Engineer: The target is a MarR-type helix-turn-helix protein from Cytophagales: MTIETAIKQNKFANPYHKLLVNITYTANWLMNKQMEILRPFDLSPQQYNVLRILKGSHPKPMRVQDISERMLDKTSNTSRLIDKLAAKQFVFKRLCRNDRRAVDIVITDPGLGLLEKTTPLIVSLESLLHHLNSGEVEKLSSMLDSVREAEENFHNDHNSTPNSTKNP

The starting design is an 84-residue minibinder: MSEEDFLALMEIMKKALENLYRAAERARERIRRYEEKAAKGEETEEDREEERRERRALEEAERKADRLMELMEEFRREHEEELQ

Predicted starting complex, target first:
């Protein structure tokens, strides 16, 4: 389904505008796919992301700040997500021995078991990209990175790769 | 889990499995083309490196497909027990 069909829009102001809309639509569309998969497990995509981050560090505990830095959605309230997961017994919190104001977060065996069921389902979404070869996937990924990097470079006086490599 | 949720998950897994089988078949065809190139003495080192990447991608697709089939059977069995 093209973006024109998906939002019933035949005319875009220019190709840059069309691309911004398409990126936003596609991100929301993928989020909705994750929500559909996770709904039977009473798990949000953000809660799933927290569990994946904790599994990646397991058995080493993590702090709320460490988890927050690794979240896909930086606007998420990571502490609240952790509280909800703790209420469901998928994680638990304990005070750090070296710093009583710090809280260590640990994934539980039920949390690991939940990931054993949900991870293959979420990973299956990669199959939506399997019509692209590896070079196309890498190129698309780097082009998306370049959008965010352009904002950084706009205000910074560090090396601008486009200026140094522009040519033939 | 509700009947509606069960059927939705099964459909999601079936579609993902179909995509993984298509990806595996595409990888096998690309590998076959590299093998034909090698048989003619025309395969470069760059071709051999891409062939190795395709073989890894094929193995990964097969592993993911196996895991999904196991999970589908597990969900199906659990659902049937709930109907008992």
């Amino acid at each position: 389904m093209t973006i024109e069909t998906a939002i019933k829009q035949n005319k875009f102001a220019n190709p840059y505008h069309k691309l911004l809309v398409n990126i936003t639509y596609t991100a929301n569309w993928l989020m909705n796919k994750q929500m559909e998969i996770l709904r039977p497990f009473d798990l949000s995509p953000q809660q799933y992301n927290v569990l994946r981050i904790l599994k990646g560090s397991h058995p080493k505990p993590m702090r709320v700040q460490d988890i927050s830095e690794r979240m896909l959605d930086k606007t998420s309230n990571t502490s609240r997500l952790i509280d909800k997961l703790a209420a469901k017994q998928f994680v638990f919190k304990r005070l750090c021995r070296n710093d009583r104001r710090a809280v260590d977060i640990v994934i539980t065996d039920p949390g690991l078991g939940l990931l054993e069921k949900t991870t293959p389902l979420i990973v299956s979404l990669e199959s939506l990209l399997h019509h692209l070869n590896s070079g196309e996937v890498e190129k698309l990924s780097s082009m998306l990175d370049s959008v965010r990097e352009a904002e950084e470079n706009f205000h910074n006086d560090h090396n601008s790769t486009p200026n140094s490599t522009k040519n033939p | 889990m509700s009947e509606e949720d069960f059927l939705a998950l099964m459909e999601i897994m079936k579609k993902a499995l179909e995509n993984l089988y298509r990806a595996a078949e595409r990888a096998r065809e690309r590998i076959r083309r590299y093998e034909e190139k090698a048989a003619k003495g025309e395969e470069t080192e760059e071709d051999r490196e891409e062939e190795r990447r395709e073989r890894r991608a094929l193995e990964e697709a097969e592993r993911k497909a196996d895991r999904l089939m196991e999970l589908m059977e597990e969900f199906r069995r659990e659902h049937e027990e709930e109907l008992q």

Where do they meet?

Analyst: The binder's two helices lie against helical target residues, including Ile37, Pro40, Phe41 and the stretch from Glu116 to Ser127, and reach a target loop running from His130 to Asn133. All structures and binding effects here are computational predictions, not measurements.

Engineer: The first round pairs p.Leu9Phe with p.Arg53Ser. Binder Leu9 rests on the target's Ile37, Pro40 and Phe41, while binder Arg53 grazes target Ser134. Does the pair strengthen binding?

Analyst: No, predicted binding gets far weaker, and the binder has no reliable placement. A rigid ring may not fit where leucine does, but either mutation could be responsible.

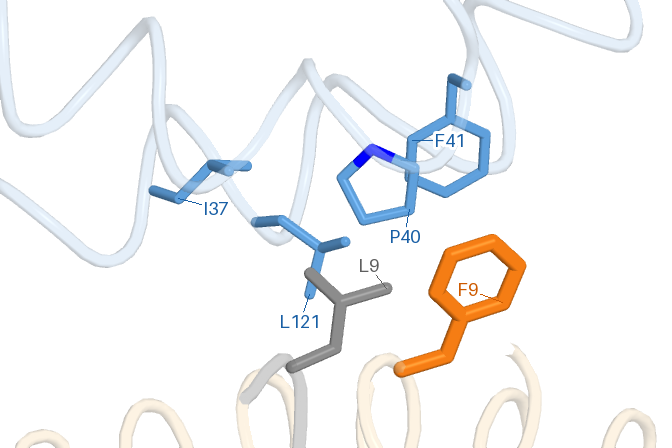
Mutation p.Leu9Phe beside target Ile37, Pro40, Phe41 and Leu121, with the old side chain gray, the new one orange and target residues blue. Here and below, any dashes link polar atoms that lie close in one sampled model; the description keeps to bonds found in a majority of the models.

Engineer: In the binder's second helix, Glu54 makes no lasting target contact. Rank p.Glu54Trp against the running best.

Analyst: The variant appears stronger in the prediction and becomes the running best. Trp54 lies against the target's Leu132 and Asn133, so its broad ring probably covers loop surface that glutamate leaves unused. Other contacts shift too: binder Arg26 gains a hydrogen bond to the target's His131 backbone, while binder Arg67 loses target Glu116 and Pro120.

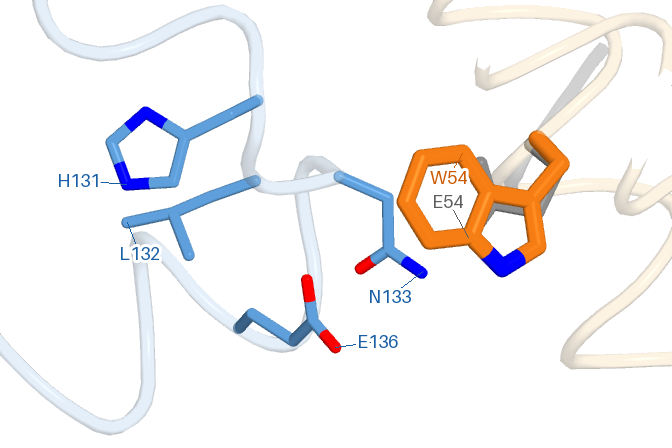
Mutation p.Glu54Trp near target His131, Leu132, Asn133 and Glu136, with the old binder overlaid on the new pose.

Engineer: Ile12, in the binder's first helix, touches target Glu36 and Ile37. Does p.Ile12Val gain or lose affinity?

Analyst: Neither; predicted affinity is conserved, and Ile12 stays. Valine keeps the Ile37 contact but drops Glu36, and binder Ala16 settles against target Ser124. Isoleucine's extra carbon seems to contribute little.

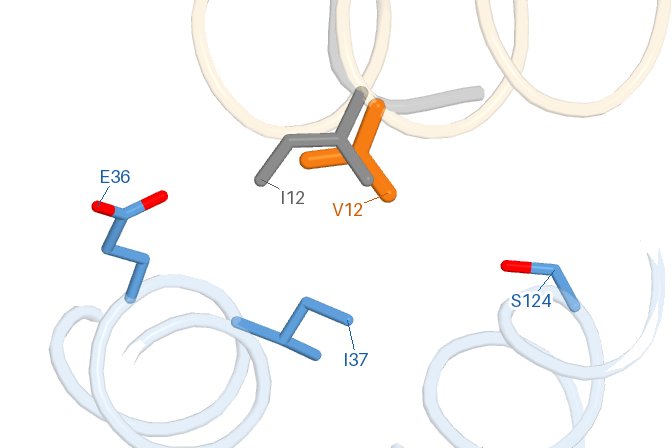
Mutation p.Ile12Val with target Glu36, Ile37 and Ser124.

Engineer: Binder Met13 leans on target Leu121. What's p.Met13Tyr likely to do to binding?

Analyst: Likely diminish it greatly. No dependable complex emerges, so there are no new contacts to read. Methionine is slender, flexible and nonpolar, and tyrosine may be too bulky or too polar for its place.

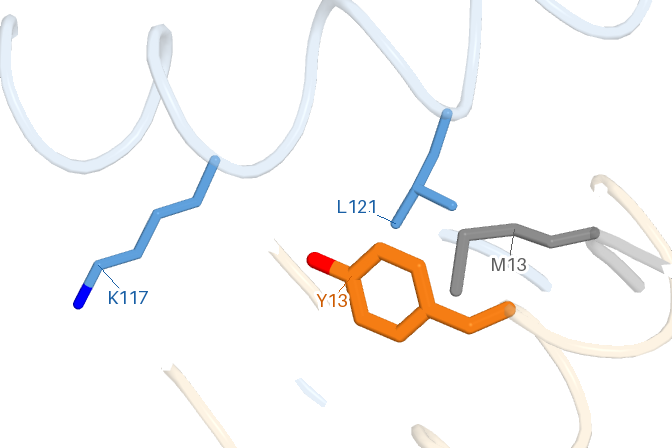
Mutation p.Met13Tyr with target Lys117 and Leu121.

Engineer: Binder Ala16 brushes target Ser124 and Ser127, and binder Ala57 sits against target Asn133. Do p.Ala16Thr and p.Ala57Tyr together strengthen binding?

Analyst: No, computed binding is far weaker, with the binder's position uncertain. Both mutations add bulk close to the target, so crowding is plausible at either site.

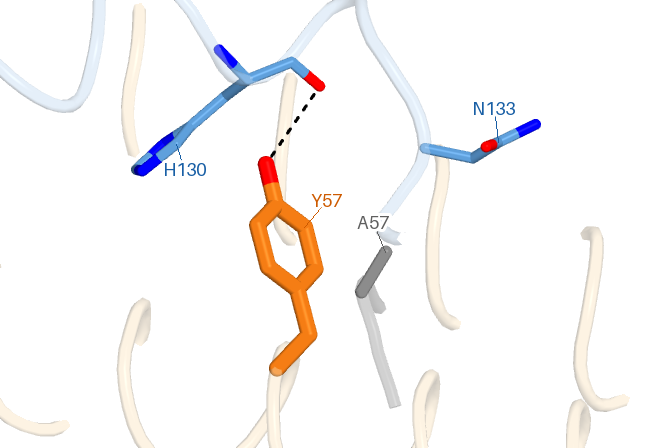
Mutation p.Ala57Tyr with target His130 and Asn133.

Engineer: Binder Asn19 touches and hydrogen-bonds to target Ser127, while binder Leu68 just reaches target Ser124. How does p.Asn19Asp with p.Leu68Val rank?

Analyst: The running best is predicted to bind more strongly. Asp19 still touches Ser127 but loses the hydrogen bond, and the shorter Val68 has no consistent target contact. Binder Arg26 also loses its bond to target His131. Aspartate lacks asparagine's donor group, which may matter, but the two mutations cannot be separated.

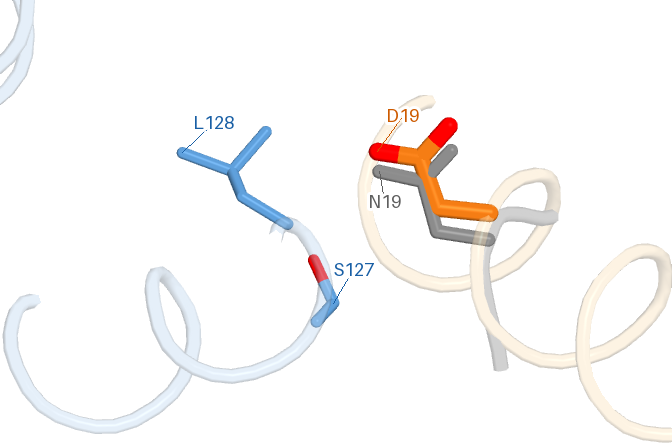
Mutation p.Asn19Asp with target Ser127 and Leu128.

Engineer: Back to binder Met13, against target Leu121. Explain whether p.Met13Arg gains or loses affinity.

Analyst: It loses a great deal of predicted affinity and yields no trustworthy pose. Arginine is flexible like methionine, but longer and charged. Taken with tyrosine, this suggests that the space beside Leu121 suits a modest, nonpolar side chain.

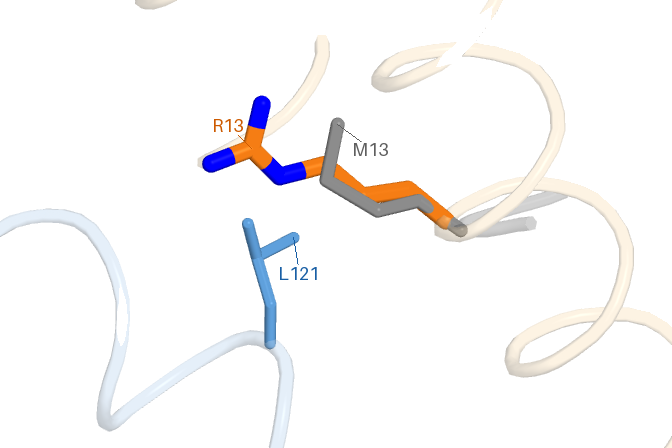
Mutation p.Met13Arg with target Leu121.

Engineer: Binder Leu9 covers target Ile37, Pro40 and Phe41, and binder Ala57 meets target Asn133. What are p.Leu9Arg and p.Ala57Ile likely to do?

Analyst: Likely diminish binding sharply; the prediction settles on no convincing arrangement. Charge in a hydrophobic patch could be costly, as could a branched side chain pressed against the loop. Neither position is changed alone, so the cause stays open.

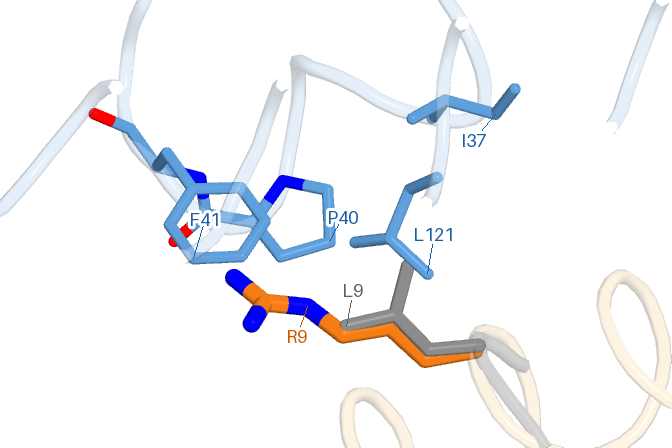
Mutation p.Leu9Arg near target Ile37, Pro40, Phe41 and Leu121, with the variant overlaid on the earlier design's pose.

Engineer: Leu71, in the binder's second helix, contacts target Pro120 and Leu121. Does p.Leu71Phe strengthen binding?

Analyst: Yes, it strengthens predicted binding and joins Trp54 in the running best. Phe71 keeps both contacts and adds target Lys117. The ring probably covers more nonpolar surface, which can include lysine's hydrocarbon stem. Elsewhere, binder Ala16 gains contact with target Ser124, and binder Arg26 loses its bond to target His131.

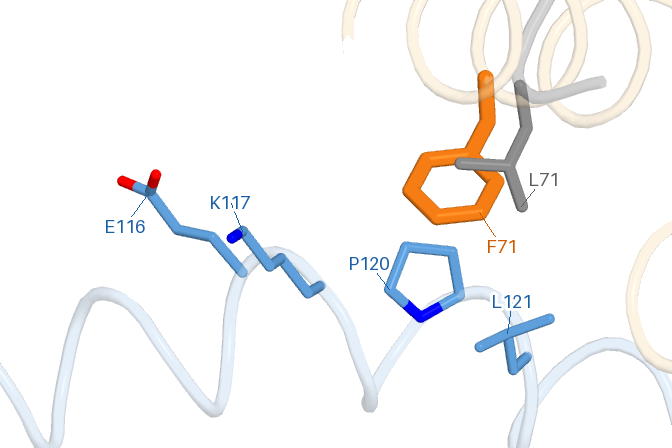
Mutation p.Leu71Phe with target Glu116, Lys117, Pro120 and Leu121.

Engineer: Ala23, in the binder's first helix, rests on target His130. Rank p.Ala23Gly against the running best.

Analyst: The variant appears stronger in the model, so Gly23 is carried forward. It only skims His130. Binder Trp54 picks up target Leu132 again, while binder Asn19 loses its hydrogen bond to target Ser127. Glycine usually destabilizes helices, and these contacts don't clearly explain the gain; removing the methyl may give the loop room to settle.

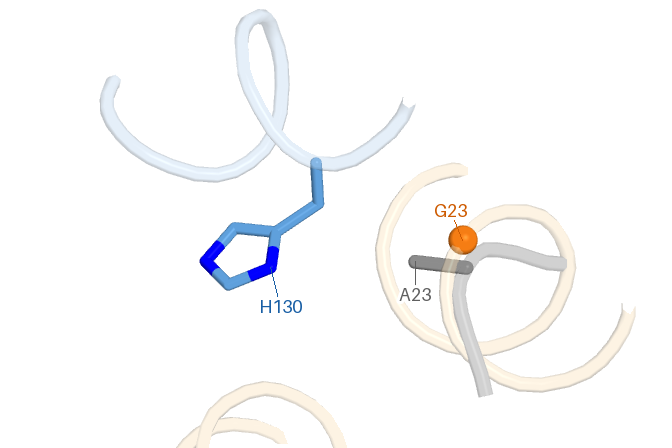
Mutation p.Ala23Gly with target His130.

Engineer: Binder Glu78 begins with a salt bridge to target Lys117 but by now hardly touches it. Does p.Glu78Leu gain or lose affinity?

Analyst: Neither; computed affinity holds, and Glu78 remains. Leucine finds no lasting target contact. The position seems peripheral, with little to lose from removing the charge.

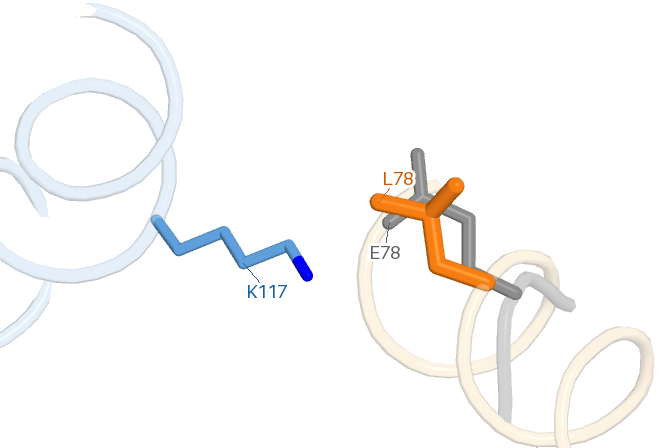
Mutation p.Glu78Leu with target Lys117.

Engineer: Binder Gly23 skims target His130. Binder Glu50 hydrogen-bonds to target Asn133 but sits near the like-charged target Glu136. What's p.Gly23Asn with p.Glu50Tyr likely to do?

Analyst: Likely diminish binding a great deal. Asn23 touches His130 and bonds to its backbone, but Tyr50 makes no stable contact. Binder Arg53 and Ala57 lose target Asn133, and binder Trp54 loses target Leu132. One new hydrogen bond apparently cannot offset a looser fit along the loop, whichever mutation causes it.

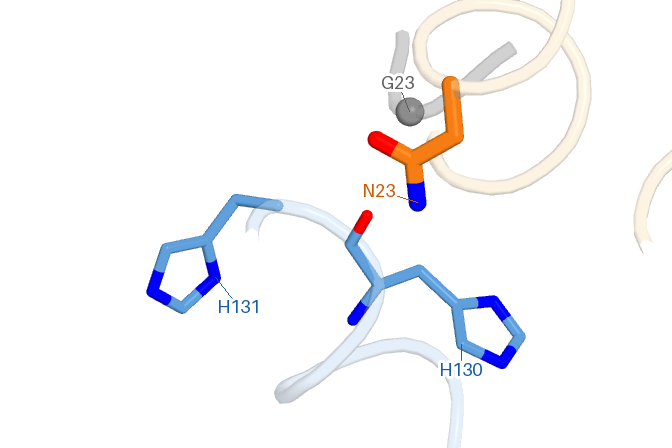
Mutation p.Gly23Asn with target His130 and His131.

Engineer: Binder Arg53 now lies along target Asn133 and Gly135. Does p.Arg53Tyr strengthen binding?

Analyst: No, modelled binding gets much weaker. Tyr53 touches target Asn133 and Ser134 and bonds to the Ser134 backbone, and binder Asn19 regains its bond to target Ser127. However, binder Glu50 loses its Asn133 bond and binder Trp54 loses target Leu132. The stiff ring may disturb how its neighbors meet the loop.

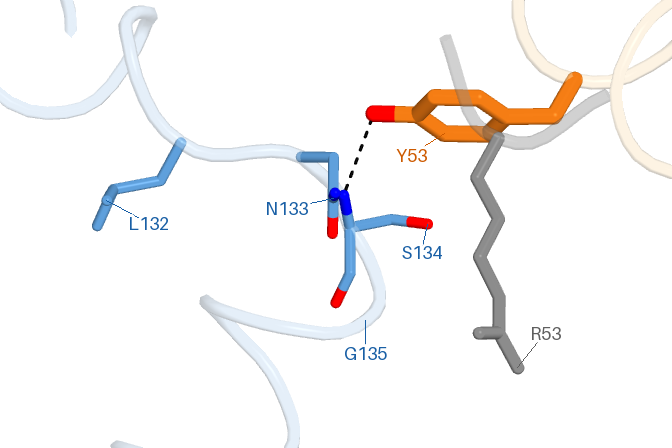
Mutation p.Arg53Tyr with target Leu132, Asn133, Ser134 and Gly135.

Engineer: Binder Arg56 hydrogen-bonds to target Ser134. Which binds more strongly, p.Arg56Glu or the running best?

Analyst: Neither; they look equivalent in the prediction, and Arg56 stays. Glu56 also bonds to Ser134. A serine hydroxyl can both donate and accept hydrogen bonds, which may explain why reversing the charge is tolerated.

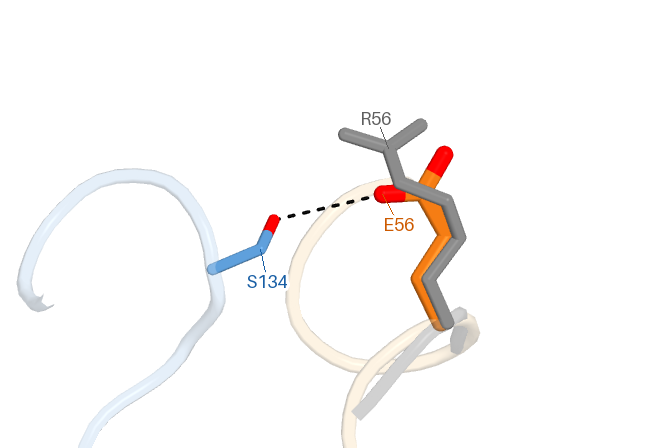
Mutation p.Arg56Glu with target Ser134.

Engineer: Binder Trp54 covers target Leu132 and Asn133. Explain whether p.Trp54Val gains or loses affinity.

Analyst: It loses predicted affinity. Valine makes no sustained target contact, and binder Glu50 and Arg53 lose target Asn133, although binder Arg30 now reaches it. Since glutamate also falls short here, the position seems to need tryptophan's reach and breadth, beyond simple hydrophobicity.

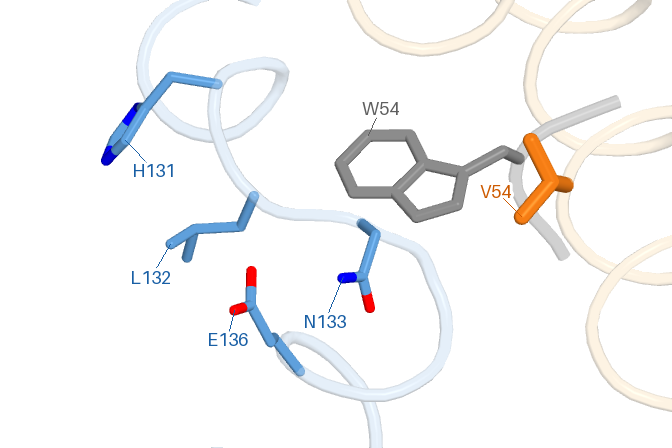
Mutation p.Trp54Val with target His131, Leu132, Asn133 and Glu136.

Engineer: Binder Arg26 touches target His131, and binder Arg53 touches target Asn133 and Gly135. What are p.Arg26Lys and p.Arg53Gln likely to do together?

Analyst: Likely enhance binding, and both enter the running best. Lys26 keeps the His131 contact and bonds to its backbone. Gln53 keeps both of arginine's contacts, while its own backbone hydrogen-bonds to target Ser134. Binder Glu50 loses its Asn133 bond, and binder Glu60 loses target His130. Slimmer side chains may let the loop seat better, though neither mutation can take the credit alone.

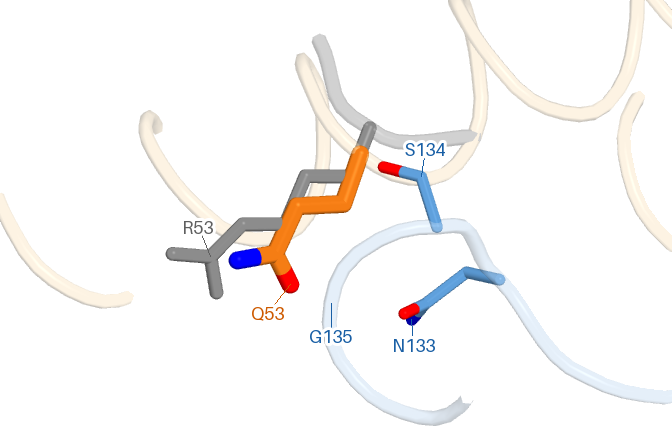
Mutation p.Arg53Gln with target Asn133, Ser134 and Gly135.

Engineer: Binder Ala16 sits on target Ser124, and binder Ala61 on target His130. Do p.Ala16Asn and p.Ala61Pro strengthen binding?

Analyst: No, predicted binding gets weaker, so both alanines stay. Asn16 touches and hydrogen-bonds to target Ser124 and Ser127, and Pro61 still meets His130, so the contacts don't explain the loss. Proline may strain the second helix, or burying asparagine may cost more than its bonds repay.

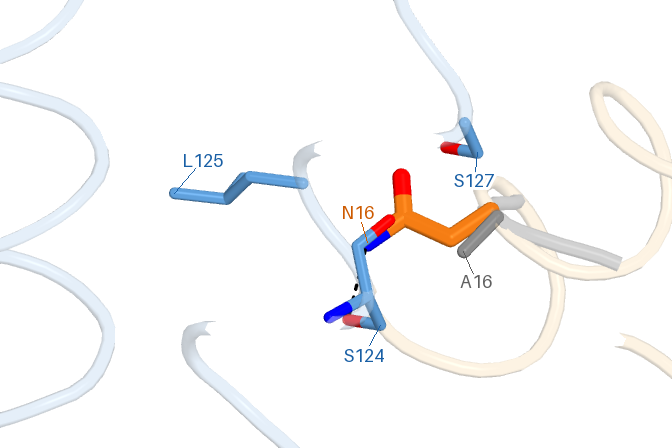
Mutation p.Ala16Asn with target Ser124, Leu125 and Ser127.

Engineer: Which design is best overall?

Analyst: The one carrying p.Ala23Gly, p.Arg26Lys, p.Arg53Gln, p.Glu54Trp and p.Leu71Phe. It is predicted to bind far better than the start, with a confidently modelled interface. Its sequence is: MSEEDFLALMEIMKKALENLYRGAEKARERIRRYEEKAAKGEETEEDREEERQWRRALEEAERKADRLMEFMEEFRREHEEELQ

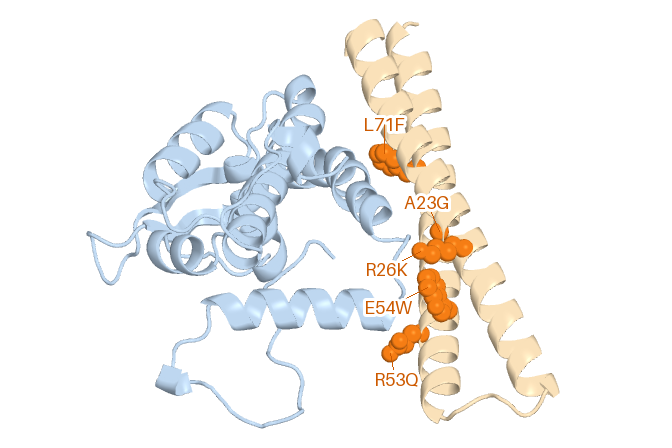
The final complex, with the target pale blue, the binder pale orange and side chains that differ from the start as orange spheres.

Engineer: So what does this target want from a binder?

Analyst: The predictions favor nonpolar cover over the target's Ile37, Pro40, Phe41, Pro120 and Leu121. Binder Leu9, Met13 and an aromatic Phe71 supply it, helped by isoleucine or valine at 12.

At the target's loop, they favor a broad Trp54 against Leu132 and Asn133, and a minimal Gly23 near His130. Lys26 and Gln53, supported only as a pair, add hydrogen bonds at target His131 and Ser134. Binder position 56 accepts either charge, and 78 tolerates leucine.

They argue against tyrosine or arginine at binder position 13, tyrosine at 53 and valine at 54. Replacing Leu9, enlarging Ala16 or Ala57, and putting proline at 61 also look risky, though that evidence comes only from paired mutations. Throughout, the predictions favor preserving the fit to the hydrophobic patch and loop over adding hydrogen bonds at its expense.